# Side-chain edits in a minibinder against NrdR

NrdR is a bacterial transcriptional repressor, and the target here was the protein from Delftia acidovorans.

Target sequence: MKCPFCSHPDTQVVETREAEDGGFIRRRRQCGGCDKRFTTYERPEVSFPAIVKKDGRRIEYERAKLLGSFKIALRKRPVSTEQIDAAIERIEERLRNLGEREVLSSRLGEMVMRELKLLDKVGYIRYASVYRSFEDVDDFKNVMDEVRNPG

Starting binder sequence: GNSPRERRQQRQLRRLMRKIQELWRAFAAALKRRNSLPASHRDAAEADRTFDIADNALFDVIAQYLDVAAQ

Predicted structure:
């Protein structure tokens, strides 16, 4: 690791300690060039998977895009921003817990559908009409029957 | 259910479903047109307005249907 003071390429670990909760490793390093000491921290990175679109493109997950989808689906619906934020947090927790580098956009869409069904039946139907690419009125009839008979 | 109240409810639900059937065609056409136009297209704003009108009309009636069905 490069020294942050003089840019010397070689620094040596002189001490290692694990965090009390086990969440990170703290290291003291000493520069081989200028002899100064500095601390580094090593943490696991748990990031969101990339989203794979229907055409195969891979894009980064963006909370803002997910929020936009909820706002469109819940247009004019009596659902608070707190309820929407909580639904998004549940989706993000599920995405992090997959342990996968990629997720199909269709799988993310199903998570949104699940949350919308709990939030507002009209918002659920609105999202489904686009997400499932409804082709005729029978698709609407089926989804309306679905929300009327939740069993 | 053969009660008079249940019969009135079923008549209302059938009427609302027919209205939904009529409105979804306008909705589907407006959605398809909006999706076929890039944001820079000169007709994009008109296509967005047409979609908003059709979207509002359809989902207002869908909300009415669900309200009646829950009675």
């Amino acid at each position: 690791m490069k020294c942050p003071f003089c840019s010397h390429p070689d620094t040596q670990v002189v001490e290692t300690r694990e965090a009390e909760d086990g969440g990170f490793i703290r290291r003291r390093r000493q520069c081989g060039g200028c002899d100064k000491r500095f601390t580094t921290y090593e943490r696991p990175e748990v990031s969101f998977p990339a989203i794979v679109k229907k055409d195969g493109r891979r894009i980064e997950y963006e909370r803002a895009k997910l929020l936009g989808s909820f706002k469109i689906a819940l247009r004019k619906r009596p659902v608070s921003t707190e309820q929407i934020d909580a639904a998004i947090e549940r989706i993000e927790e599920r995405l992090r817990n997959l342990g996968e580098r990629e997720v199909l956009s269709s799988r993310l869409g199903e998570m949104v559908m699940r949350e919308l069904k709990l939030l507002d039946k009209v918002g659920y139907i609105r999202y489904a009409s686009v997400y499932r690419s409804f082709e005729d009125v029978d698709d609407f009839k089926n989804v309306m029957d679905e929300v009327r008979n939740p069993g | 259910g053969n009660s008079p109240r249940e019969r009135r409810q079923q008549r209302q639900l059938r009427r609302l479903m027919r209205k939904i059937q009529e409105l979804w065609r306008a909705f589907a056409a407006a959605l398809k047109r909006r999706n076929s136009l890039p944001a820079s297209h000169r007709d994009a704003a008109e296509a967005d307005r047409t979609f908003d009108i059709a979207d509002n009309a359809l989902f207002d009636v869908i909300a009415q249907y669900l309200d009646v069905a829950a009675q």

The site was a largely helical surface with a hydrophobic centre formed by target V122, I125, V137, F140 and M144. Around it lay the basic K121, R126, K141 and R148, a basic loop at R75–R77, and a loop carrying the acidic E135 and D136. The binder met it with two helices. It had 71 residues, so every higher residue number belongs to the target.

All structures and changes in binding described here came from computer prediction, and none was measured experimentally. Each variant was compared with the baseline, the best design up to that point.

## I20Y + N56E + F59Y

Binder I20, on helix 1, rested against target M144. On helix 2, N56 grazed R75 and K76, while F59 lay against V122, I125, R126 and F140. The variant ranked far worse, and no reliable pose emerged. Burying a tyrosine hydroxyl at position 59 may have been costly, but the edits could not be separated.

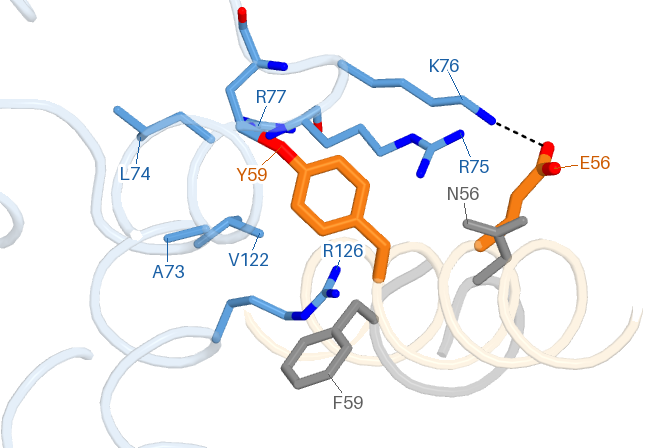
F59Y and N56E near target R75, K76, V122 and R126, with old side chains gray, new ones orange and target residues blue. Throughout, dashed lines are the polar contacts of just the one model drawn; the text goes by what most predictions agree on, which may be fewer bonds.

## K19R + L66F

Binder K19 had no lasting contact with the target, and L66, on helix 2, touched K121. Predicted binding was essentially unchanged. The larger F66 also reached I125, M144, V147 and R148, but binder F59 and I62 each lost some packing, which may have offset the gain.

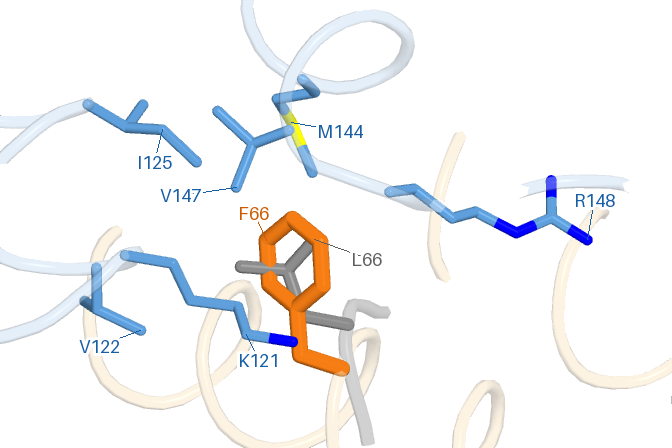
L66F among target K121, I125, M144, V147 and R148.

## F27Q + I62V + L66F

Binder F27, on helix 1, only brushed target S129 and F140. I62 sat against I125, F140 and M144, and L66 against K121. This combination ranked better and became the baseline.

Q27 formed a hydrogen bond with S129, V62 touched V122 and F140, and F66 again spread from K121 to R148. Binder N56 gained a hydrogen bond to R126, while D52 and D55 lost their salt bridges to R75. Since L66F had brought no gain alongside K19R, the polar partner for S129 or the smaller residue one turn from F66 probably mattered.

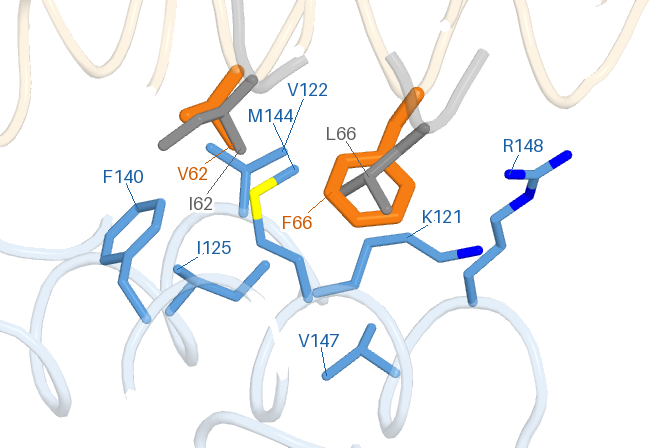
L66F and I62V with target V122, I125, F140, M144 and R148.

## V62Y + A69Q

Binder V62 faced target V122 and F140 at the centre of the site, and A69, near the end of helix 2, just reached R148. Predicted binding was far weaker, and the binder could not be placed with confidence. A tyrosine was probably too bulky for a position that had accepted valine and isoleucine, although A69Q may have contributed.

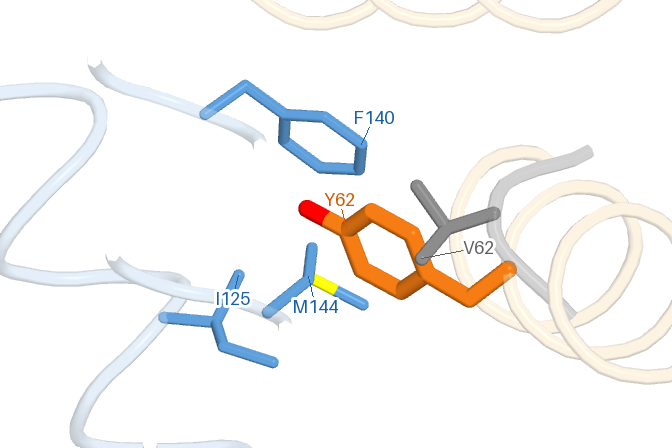
V62Y near target I125, F140 and M144, with the old binder laid onto the new pose.

## R34M + N56R

Binder R34 lightly touched target V130, and N56 was hydrogen-bonded to R75 and R126. The pair ranked far worse. M34 found no stable partner, and R56 sat close to R75 and K76. Repulsion from this basic loop, with the loss of the asparagine's hydrogen bonds, was the likely cause.

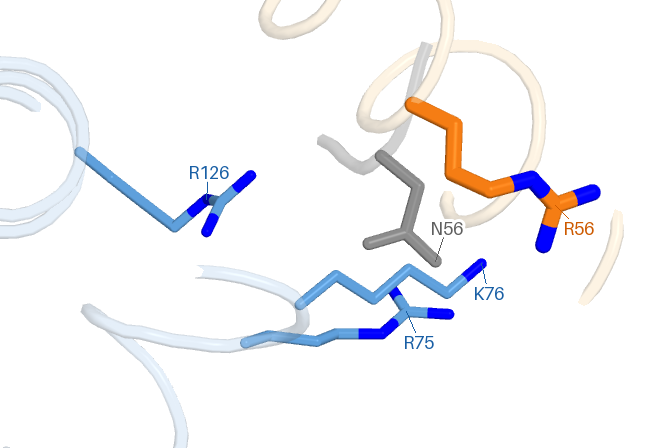
N56R beside target R75, K76 and R126.

## D55H

Binder D55, on helix 2, formed a salt bridge with target R126. With histidine there, predicted binding was stronger, and the edit joined the baseline. H55 only skimmed R126, S129 and V130, while binder D60 gained a salt bridge to R75. The benefit may have been indirect, since the histidine's own contacts did not explain it.

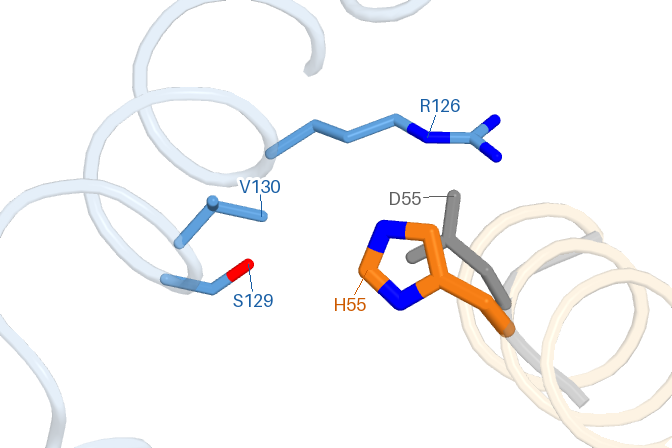
D55H with target R126, S129 and V130.

## Q21E + A69L

Binder Q21, on helix 1, lay against target V137, and A69 against R148. The variant ranked slightly better, and both edits were carried forward. E21 kept the V137 contact and added a salt bridge to K141, while L69 stayed on R148. The new charge pair at the edge of the hydrophobic patch plausibly supplied the small gain.

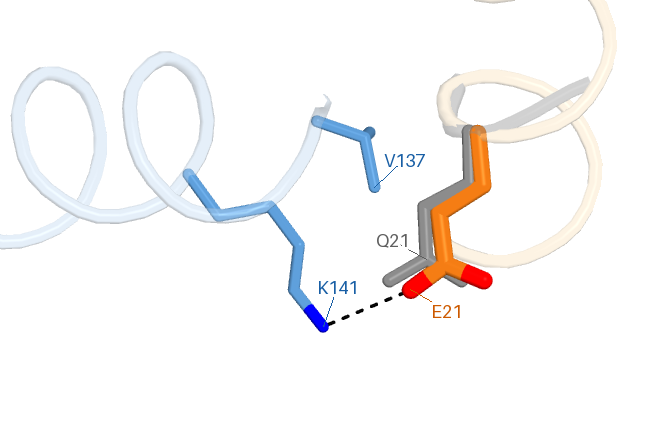
Q21E with target V137 and K141.

## W24A + D48Q

Binder W24, on helix 1, covered target D136, V137 and F140, whereas D48 had no consistent contact. Predicted binding weakened. A24 barely reached V137, and Q48 remained unengaged, so losing the broad indole surface was the more likely cause.

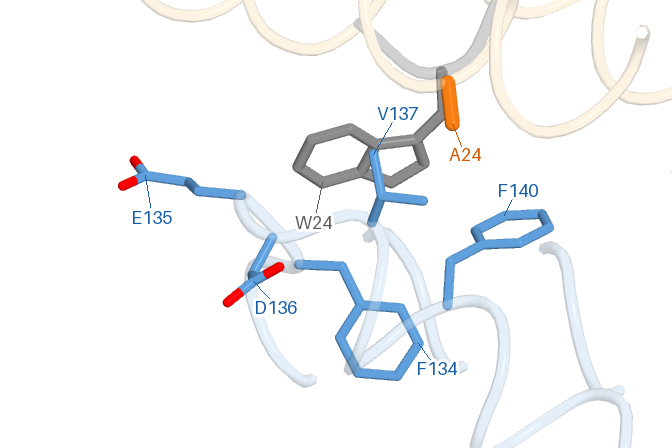
W24A beside target D136, V137 and F140.

## W24A + H55D

Here the removal of binder W24 from target D136, V137 and F140 was paired with reverting H55, which grazed R126 and S129. The ranking hardly moved, and the baseline stayed. A24 touched F140, D55 regained its salt bridge to R126, and binder Q27 hydrogen-bonded to S129. These polar contacts may have compensated for the missing ring.

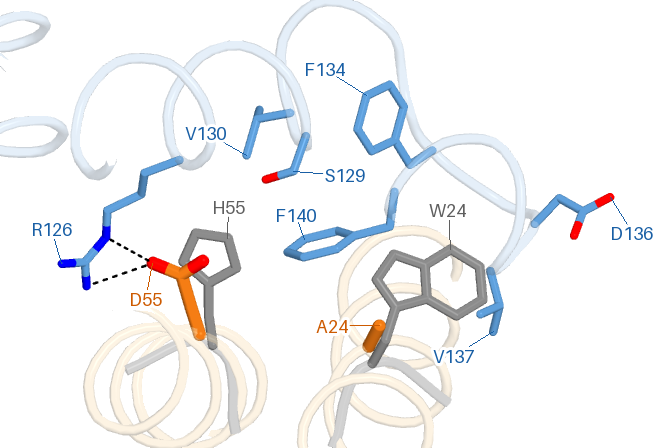
W24A and H55D with target R126, S129, V137 and F140.

## W24A

Binder W24, lying across target D136, V137 and F140, was now changed alone. The variant ranked worse. A24 kept only F140, and binder M17 and I20 both lost M144, suggesting that the large ring helped seat helix 1. Because the same edit had cost little when paired with H55D, the preference at position 55 appeared to depend on the rest of the interface.

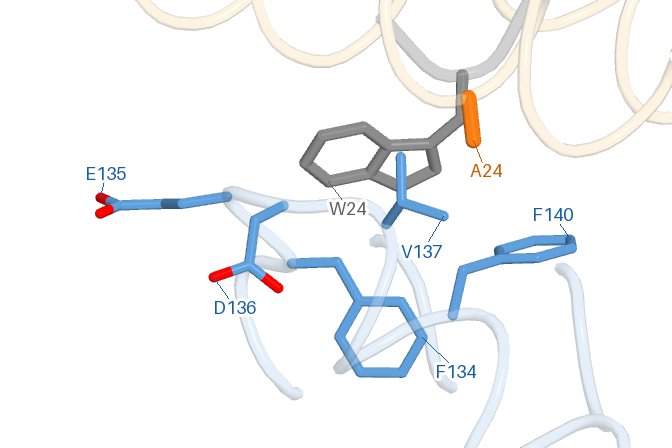
W24A with target F134 through V137, and F140.

## L37I + L69A

Binder L37 sat in a loop with no persistent target contact, and L69 leaned on R148. Predicted binding stayed about level, so neither edit was kept. I37 was likewise unengaged, and A69 still reached R148. The leucine thus seemed to add little, pointing to Q21E as the useful half of Q21E + A69L.

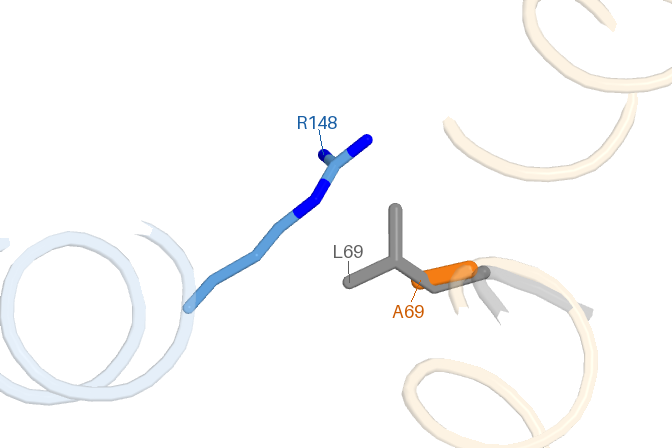
L69A beside target R148.

## W24A + R25Y

Binder W24 contacted target D136, V137 and F140, while its neighbour R25 only brushed V137. The result was weaker predicted binding. A24 touched V137 and F140, and Y25 settled on V137, but binder M17 and I20 again lost M144. An aromatic ring one position along apparently could not replace the one at 24.

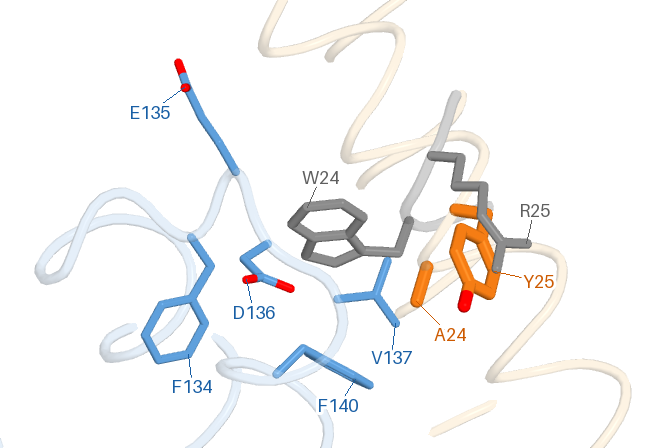
W24A and R25Y with target E135, D136, V137 and F140.

## W24Y + Y65E + L69Y

Binder W24 rested on target D136, V137 and F140. Y65 touched M144 and hydrogen-bonded to R148, which L69 also contacted. This variant ranked about the same and was not adopted.

Y24 preserved the tryptophan's contacts, suggesting that another aromatic residue could serve there. E65 formed a salt bridge with R148, and Y69 lay on R148 and hydrogen-bonded to N149. Reduced packing by binder M17 and F66 may have cancelled any benefit.

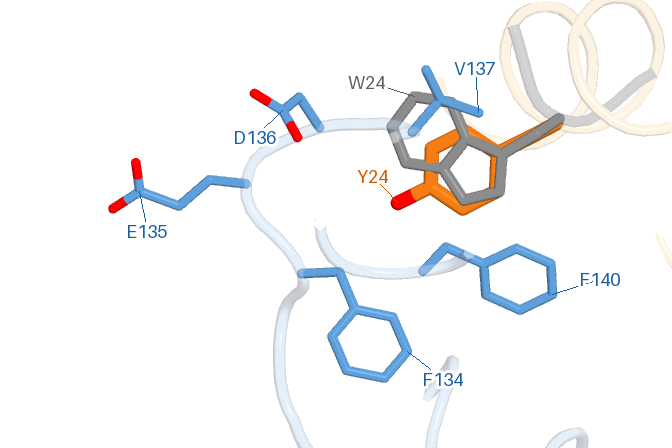
W24Y against target D136, V137 and F140.

## S36D + N56D

Binder S36 made no regular target contact, while N56 touched R75 and hydrogen-bonded to R126. The two aspartates ranked worse. D36 remained unengaged, and D56 formed salt bridges with both arginines, but binder D60 lost its bridge to R75 and F66 lost K121 and V122. D56 may have competed with D60 for R75. Every variant with a charge at 56 had fared worse, though each also carried edits elsewhere.

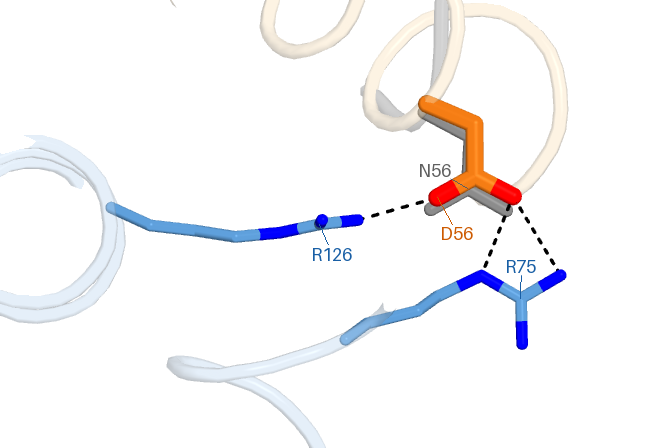
N56D with target R75 and R126.

## E21I + H55T + L58I

Binder E21 touched target V137 and paired with K141, H55 skimmed R126 and S129, and L58 lay against F140. Predicted binding was much weaker. I21 kept both neighbours without the salt bridge, T55 grazed R126, and I58 still met F140, while binder M17 and I20 lost M144. The missing charge pair may have contributed, as may three β-branched side chains, which tend to suit helices less well.

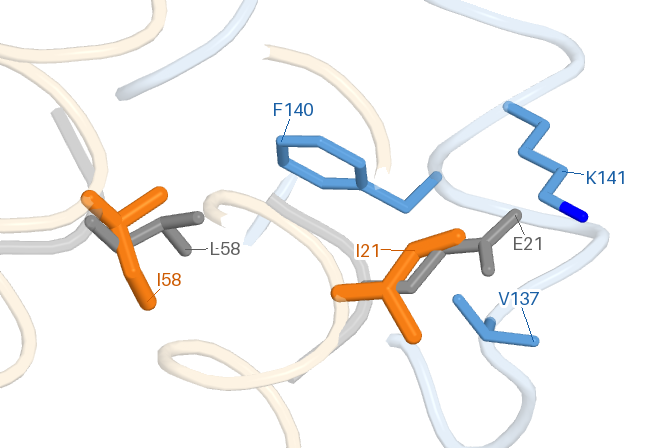
E21I and L58I with target V137, F140 and K141.

## M17E + E21V + L69D

Binder M17 lay against target K141 and M144, E21 touched V137 and bridged to K141, and L69 contacted R148. There was no appreciable change in rank, and the baseline was retained. E17 took over the K141 salt bridge, V21 kept V137, and D69 paired with R148. The acidic partner for K141 could apparently come from either of two adjacent helical turns.

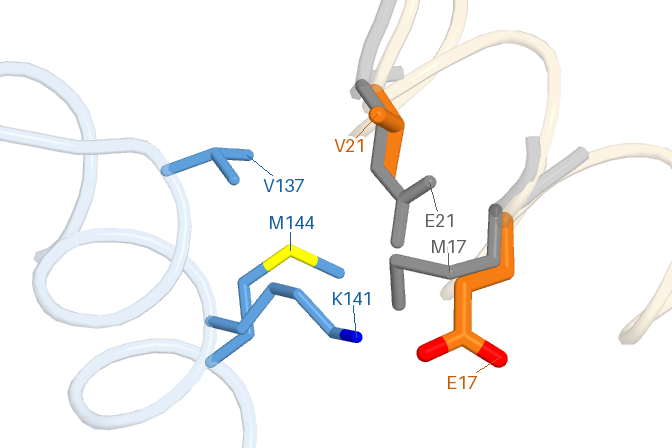
E21V and M17E with target V137, K141 and M144.

## A63R

Binder A63, on helix 2, sat against target V122. Arginine in its place ranked worse. R63 pressed against R77, probably meeting repulsion from the basic loop, and binder D60 lost its salt bridges to R75 and K76.

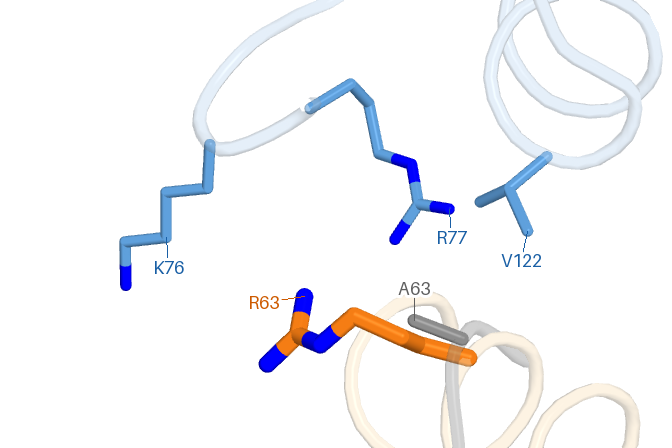
A63R near target K76, R77 and V122.

## The design with Q21E + F27Q + D55H + I62V + L66F + A69L

The best design overall carried these six edits. It ranked far better than the start, and its interface was predicted with confidence.

Final binder sequence: GNSPRERRQQRQLRRLMRKIEELWRAQAAALKRRNSLPASHRDAAEADRTFDIAHNALFDVVAQYFDVLAQ

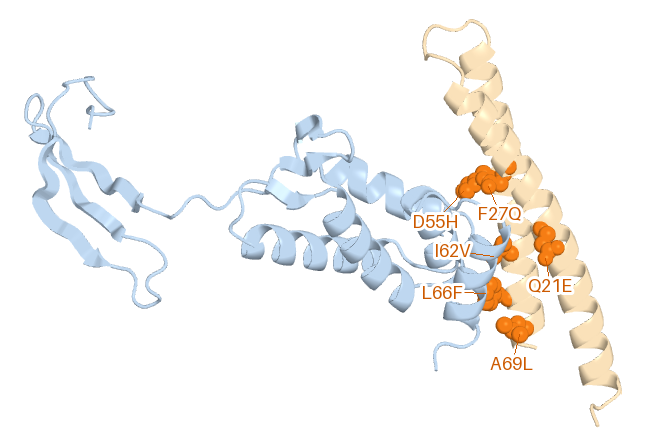
The whole final complex, with the target pale blue, the binder pale orange and side chains that differ from the start as orange spheres.

## What the predictions favored

The predictions favored hydrophobic cover for target V122, I125, F140 and M144, supplied by binder M17, I20, L58, F59, V62, A63 and F66. They also favored an aromatic residue at binder position 24, over V137 and F140. Alanine there was costly except alongside H55D. Compact V62 and broad F66 ranked well together with Q27, whereas variants containing tyrosine at 59 or 62 ranked far worse.

Around that centre, the preferred binder had an acid near target K141, from position 21 or 17, along with D60 facing R75 and K76, and a neutral N56 hydrogen-bonding to R126. Histidine was preferred to aspartate at 55 when W24 was present, and position 69 accepted varied side chains. The results argued against arginine at 56 or 63, beside the target's basic loop, and against assuming that an extra acid at 56 would help.